# Side-chain changes in a minibinder against an AraC family ligand binding domain

The target was an AraC family ligand binding domain-containing protein from Bacillota.

Target sequence: MEDAYVLQLRNRNFSDFYLCFCGYAKCEPLHNFGPAVRPNYLIHLILEGKGKYIVDNNRYELEAGQGFLIEPEIQTFYEADKENPWTYLWIGFAGTRAKEYLEEIGLGNGRKTFCCSHLPELKLMLVNILKRNTYSLENEFLRQSFLYSLVP

Starting binder sequence: MSKIERIKEAIRRRMETDERMKEYRKDLRLVDLEVEKIPGGFRIEVVFETPSGNLLIFIRRISTSNAIEAAKEFFDELYDFLKDLKEAAQ

This is the structural model for those sequences.
Amino acid sequence: MEDAYVLQLRNRNFSDFYLCFCGYAKCEPLHNFGPAVRPNYLIHLILEGKGKYIVDNNRYELEAGQGFLIEPEIQTFYEADKENPWTYLWIGFAGTRAKEYLEEIGLGNGRKTFCCSHLPELKLMLVNILKRNTYSLENEFLRQSFLYSLVP
Amino acid sequence: MSKIERIKEAIRRRMETDERMKEYRKDLRLVDLEVEKIPGGFRIEVVFETPSGNLLIFIRRISTSNAIEAAKEFFDELYDFLKDLKEAAQ
């Protein structure tokens, strides 16, 4: 169980690379998900605390300032630490070019975790996306800008 | 069960009548409200729908067995979240 807030999007103008949902969660000790397979790509960005991520029989111990990638066809499990459970942002996305864009920045296939040096900036951008929770072309462009900020 | 129903009723009433929510009430429609008893309190979830059909979901664990206190605490946290979200985007 977790404290959370989530924006789930229904309307979009893009097919190649688009935001599906995003949110924030403060996990309770040992909060876990999986083993499971997902229909979307997800990136989790760890703001505070720590936990573990298991994918392809590899175990990763992760903490604040790090992130991890979940891919649609791949079984994953993750669990918040018992004593210092993580708080994270999560970003769900999809599109016909999502795999290609991730591969160009070195994510996917074999690399499932990363360090994020601009995490405070991404947090502020996510907060802005949550505030702009209605449809407009301006809001769609802002969501696209946020997604492209994950790529560089 | 009746404690859960009292929490739900109190939250719905506050959503409709609390002056602090007036700004948000025009753009956010409450479409679901769930209350689950957990060890030491309640897990409370609200789902709002925007005019375009997007969903905004807010979940909190409230550590109290008193229904009136649980509803008030949840509502105060929801308001603080909405206020902080708006201020942080400026």

All structures here were modeled, so every effect on binding is a prediction rather than a measurement.

## S52Q/I59M

The starting binder served as the initial reference. Its loop residue S52 lay against target Y135 and hydrogen-bonded to that residue's backbone, while its own backbone bonded to target N11. I59, in the binder's third strand, paired backbone to backbone with target A4.

Together, the changes were predicted to impair binding, and the reference was kept. The mutant could not be placed reliably on the target, leaving its contacts unknown. Either longer side chain might have disturbed the fit.

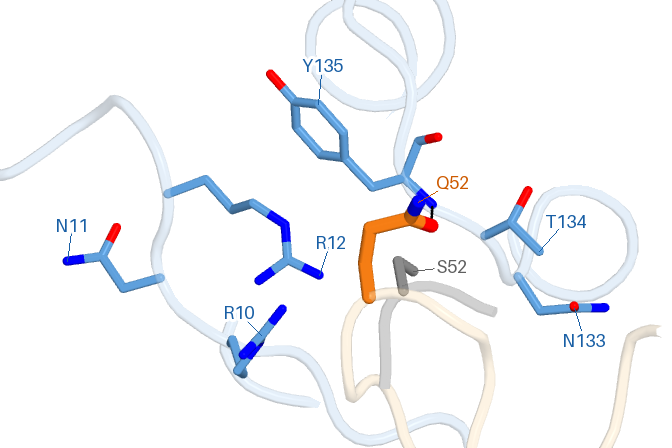
The S52Q site near target N11 and Y135, with the old side chain in gray, the new one in orange and target residues in blue. Throughout, dashed lines are the polar contacts of just the one model drawn; the discussion ignores those that don't recur across predictions.

## N54T

N54, in the binder's third strand, rested against target L9 and hydrogen-bonded to the backbones of target R10 and N133.

Threonine was predicted to impair binding severely and was discarded. No dependable pose emerged. A short, branched side chain probably could not replace an amide that bridged separate segments of the target.

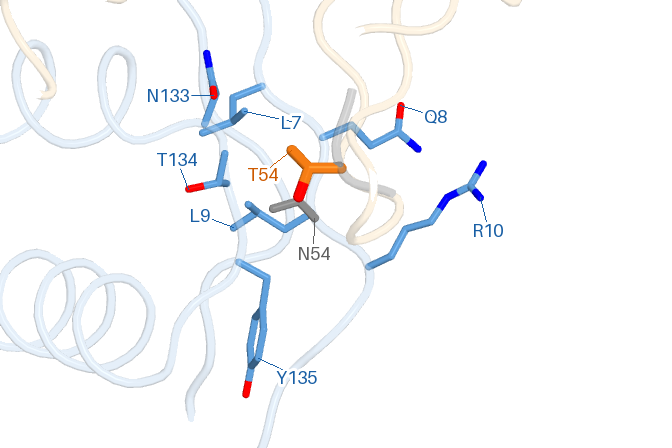
N54T beside target L9, R10 and N133.

## S52K

This mutant changed only binder S52, the neighbor of target N11 and Y135.

Predicted binding was impaired, so serine stayed. Lysine preserved the backbone bond to N11 and the contact with Y135, but lost the hydrogen bond to the Y135 backbone. That bond may require a polar group close to the binder's main chain.

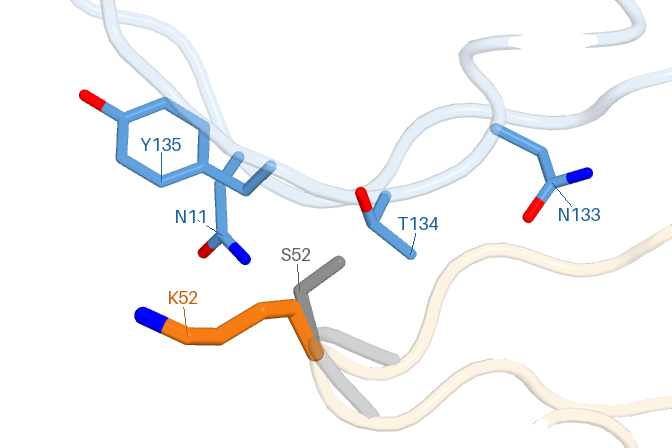
S52K with target N11, T134 and Y135.

## L85Q

L85, on the binder's third helix, nestled against target L130 and K131.

Glutamine left predicted binding essentially unchanged and was not adopted. It still lay against K131, and it hydrogen-bonded to N133 and to the backbones of L130 and K131. These polar interactions plausibly offset the lost hydrophobic contact with L130.

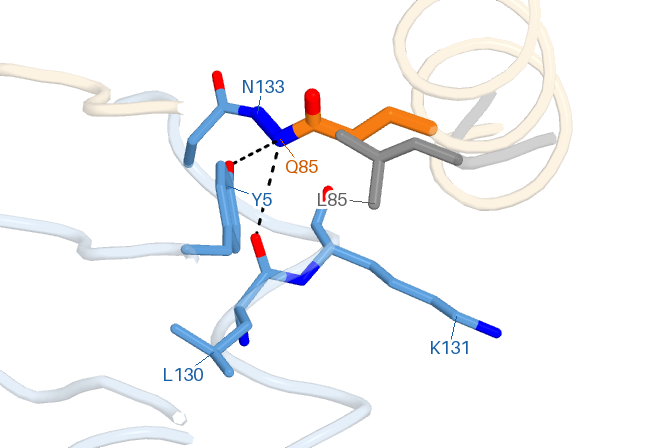
L85Q near target L130, K131 and N133, with the old binder superimposed on the new pose.

## K37P

K37, in the binder's first strand, had no consistent contact with the target.

With proline, binding was predicted to be about the same, and the reference stood. The new residue made no steady contact either. Proline often disrupts strands, but this position apparently tolerated it.

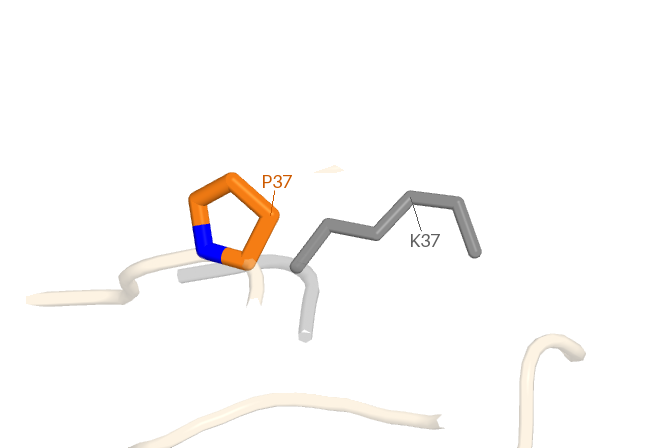
K37P, with no target residue close enough to be drawn.

## D84F

D84 sat beside L85 on the binder's third helix without consistently engaging the target.

Phenylalanine was predicted to improve binding, and this mutant became the reference. The ring settled against V127 and K131 on a target helix. Valine is nonpolar, as is much of a lysine side chain, so the gain probably came from covering hydrophobic surface that aspartate had left unused.

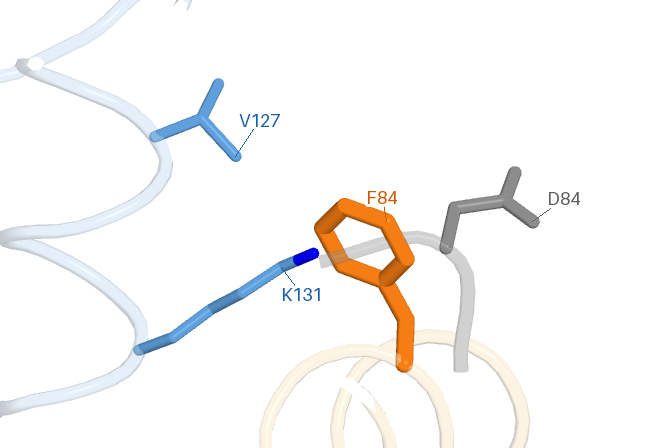
D84F beside target V127 and K131.

## G53Q

G53, at the start of the binder's third strand, only grazed target R10.

The change had no appreciable effect on predicted binding and was dropped. Glutamine also made only marginal contact with R10, suggesting that the position had room for a side chain but little for this one to grip.

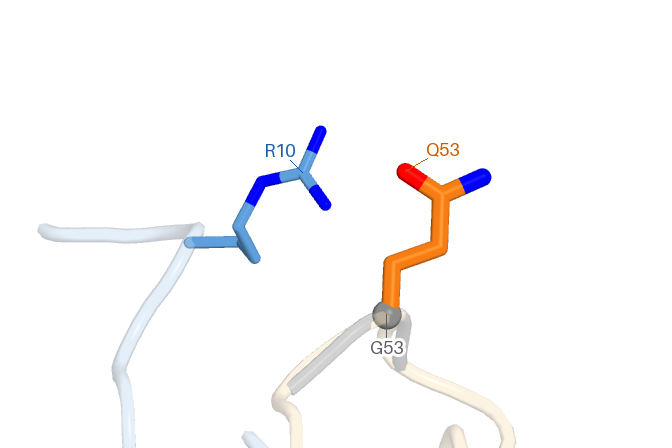
G53Q near target R10.

## L28Y

The binder's loop residue L28 had no lasting contact with the target.

An improvement in binding was predicted, so L28Y joined D84F in the reference. Tyrosine just brushed target N133, while binder R43 lost its contact with target M1. These small differences did not explain the gain.

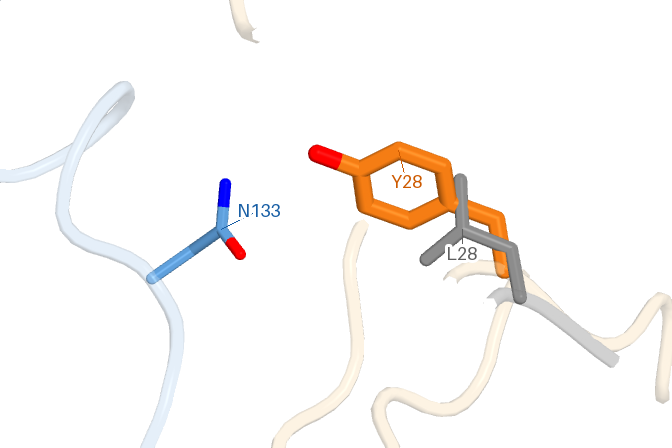
L28Y near target N133.

## R60N

R60, in the binder's third strand, lay against target D3 and formed a salt bridge with it.

Asparagine was predicted to be roughly neutral for binding and was not retained. It only skimmed target E2 and D3. Binder R61 gained a salt bridge to E2 but lost close contact with target E28; at target M1, binder R43 gained a backbone hydrogen bond while I38 lost contact. This rearrangement may have compensated for the missing charge.

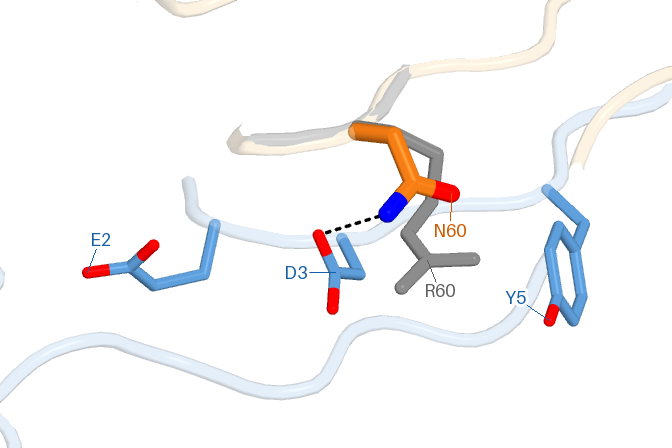
R60N with target E2, D3 and Y5.

## R61Y

Binder R61 touched target M1, E2 and E28, formed salt bridges with D3 and E28, and hydrogen-bonded to the K26 backbone. Its own backbone bonded to D3.

Tyrosine was predicted to impair binding, so arginine remained. Only the M1 contact and the backbone bond to D3 survived. A neutral ring could not form salt bridges, which likely mattered on this acidic patch.

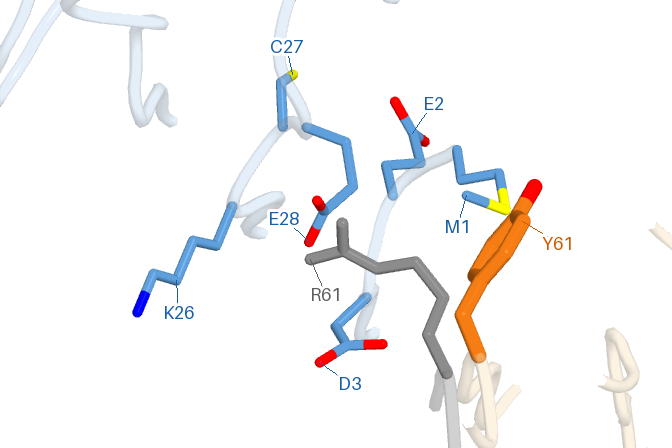
R61Y among target M1, E2, D3, K26 and E28.

## S63R/F81Y

S63, in a binder loop, made no steady target contact. F81, on the third helix, leaned against target Y5.

The pair was predicted to improve binding, and both changes entered the reference. Y81 kept the aromatic contact with Y5, while R63 found no consistent partner. Elsewhere, binder E36 and R43 came into contact with target M1. Closer packing around the target's N terminus may have helped, but neither change was tested alone, so the credit could not be assigned.

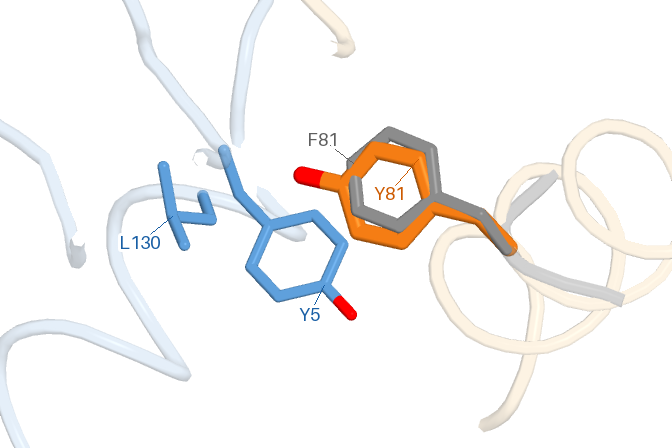
The F81Y change beside target Y5 and L130.

## L85A

Binder L85 still contacted target L130 and K131, now alongside F84.

A large impairment of binding was predicted for alanine, and leucine was kept. A85 touched K131 but no longer reached L130. Although binder A88 gained contact with K131, F84 lost target V127, S52 lost its bond to the Y135 backbone, and R43 lost a salt bridge to target E2. Since glutamine had been tolerated earlier, the position seemed to need sufficient bulk more than strict hydrophobicity.

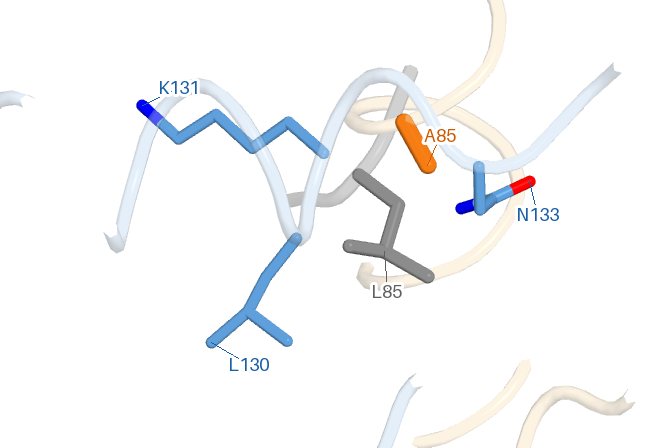
L85A near target L130, K131 and N133.

## V31I/S52D

V31, in the binder's first strand, had no regular target partner. S52 retained its interactions with target N11 and Y135.

Predicted binding hardly moved, and neither change was carried forward. I31 made no steady contact. D52 lay against target T134 and Y135 and kept the hydrogen bond to the Y135 backbone, although the bond to N11 and binder R43's salt bridge to target E2 disappeared. Aspartate, unlike lysine, may have been compact enough to stand in for serine.

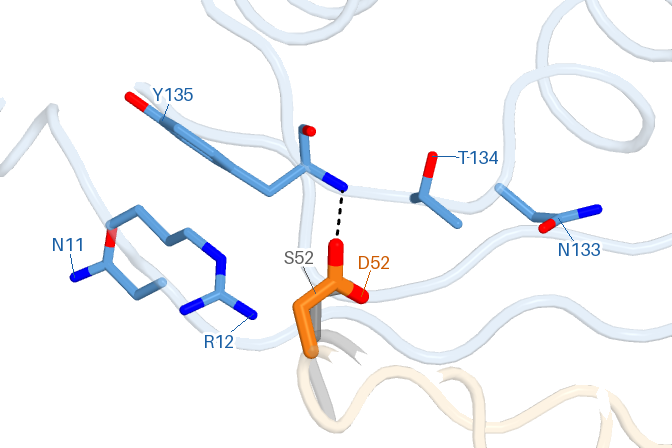
The S52D change with target N11, T134 and Y135.

## Y24E/S52D

Here the change at binder S52, beside target N11 and Y135, accompanied one at Y24, a second-helix residue without consistent target contacts.

The mutant was predicted to bind about as well as the reference, which was retained. E24 did not engage the target, and D52 repeated its interactions with T134 and Y135. Binder A89 gained contacts with target K131 and R132, and the Q90 backbone bonded to target N128, while binder E36 and R43 lost their hold on the target's N terminus. These shifts may have canceled out. The result again suggested that aspartate was tolerated at position 52.

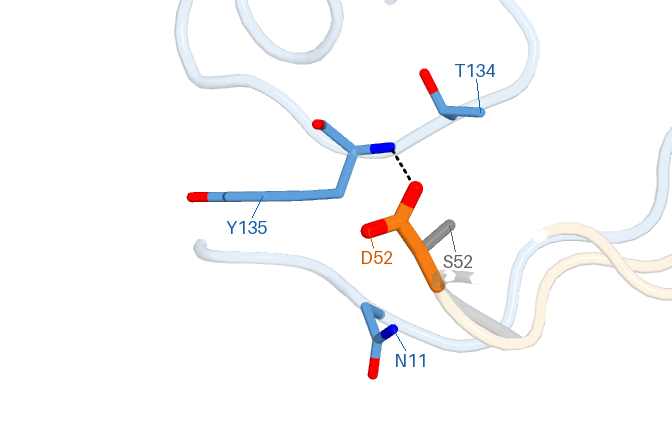
The S52D change beside target N11, T134 and Y135.

## N54D

Binder N54 continued to lie against target L9 and bridge the backbones of R10 and N133.

Aspartate was predicted to impair binding and was rejected. It kept the L9 contact and the R10 bond, but bonded to the N11 backbone instead of N133. Binder E36, I38 and R43 also lost contact with target M1. Aspartate resembles asparagine in shape but lacks its side-chain hydrogen-bond donor. Together with the threonine result, this suggested that both the reach and the chemistry of the amide mattered.

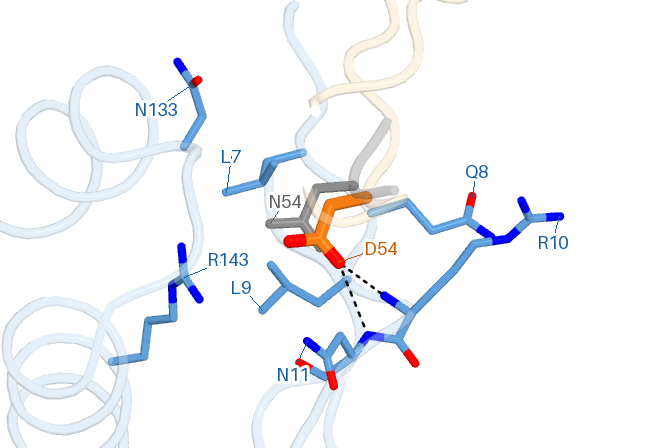
N54D among target L9, R10, N11 and N133.

## The final design

The best design carried L28Y, S63R, F81Y and D84F. It had a confidently modeled interface and was predicted to bind far better than the starting binder.

Final binder sequence: MSKIERIKEAIRRRMETDERMKEYRKDYRLVDLEVEKIPGGFRIEVVFETPSGNLLIFIRRIRTSNAIEAAKEFFDELYDYLKFLKEAAQ

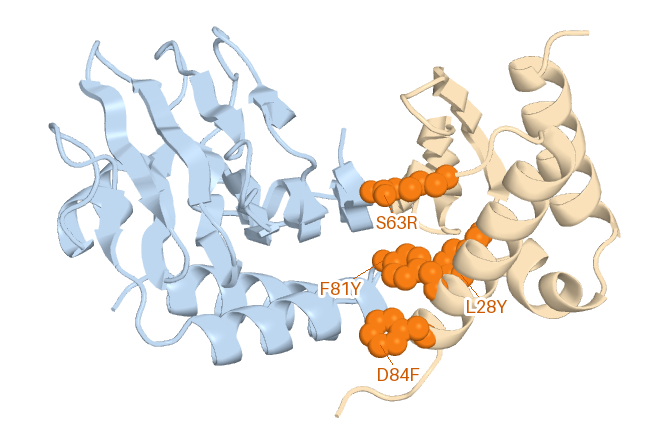
The final complex, with the target in pale blue, the binder in pale orange and side chains differing from the start as orange spheres.

## What the target wanted from a binder

The predictions favored a binder whose third strand paired with the target's N-terminal strand, with binder L55, I57 and I59 opposite target Q8, V6 and A4. Near one end, they favored asparagine at binder position 54, bridging target R10 and N133, and a small polar residue at 52 that could bond to the Y135 backbone. At the other end, arginine at 61 suited the acidic target residues D3 and E28, whereas R60 was replaceable.

On the binder's third helix, the models favored an aromatic residue at 81 against target Y5, phenylalanine at 84 over V127 and K131, and a leucine-sized side chain at 85 reaching L130. Y28 and the R63/Y81 pair were also favored, for less certain reasons. The changes to avoid were threonine or aspartate at 54, lysine at 52, the S52Q/I59M combination, tyrosine at 61 and alanine at 85.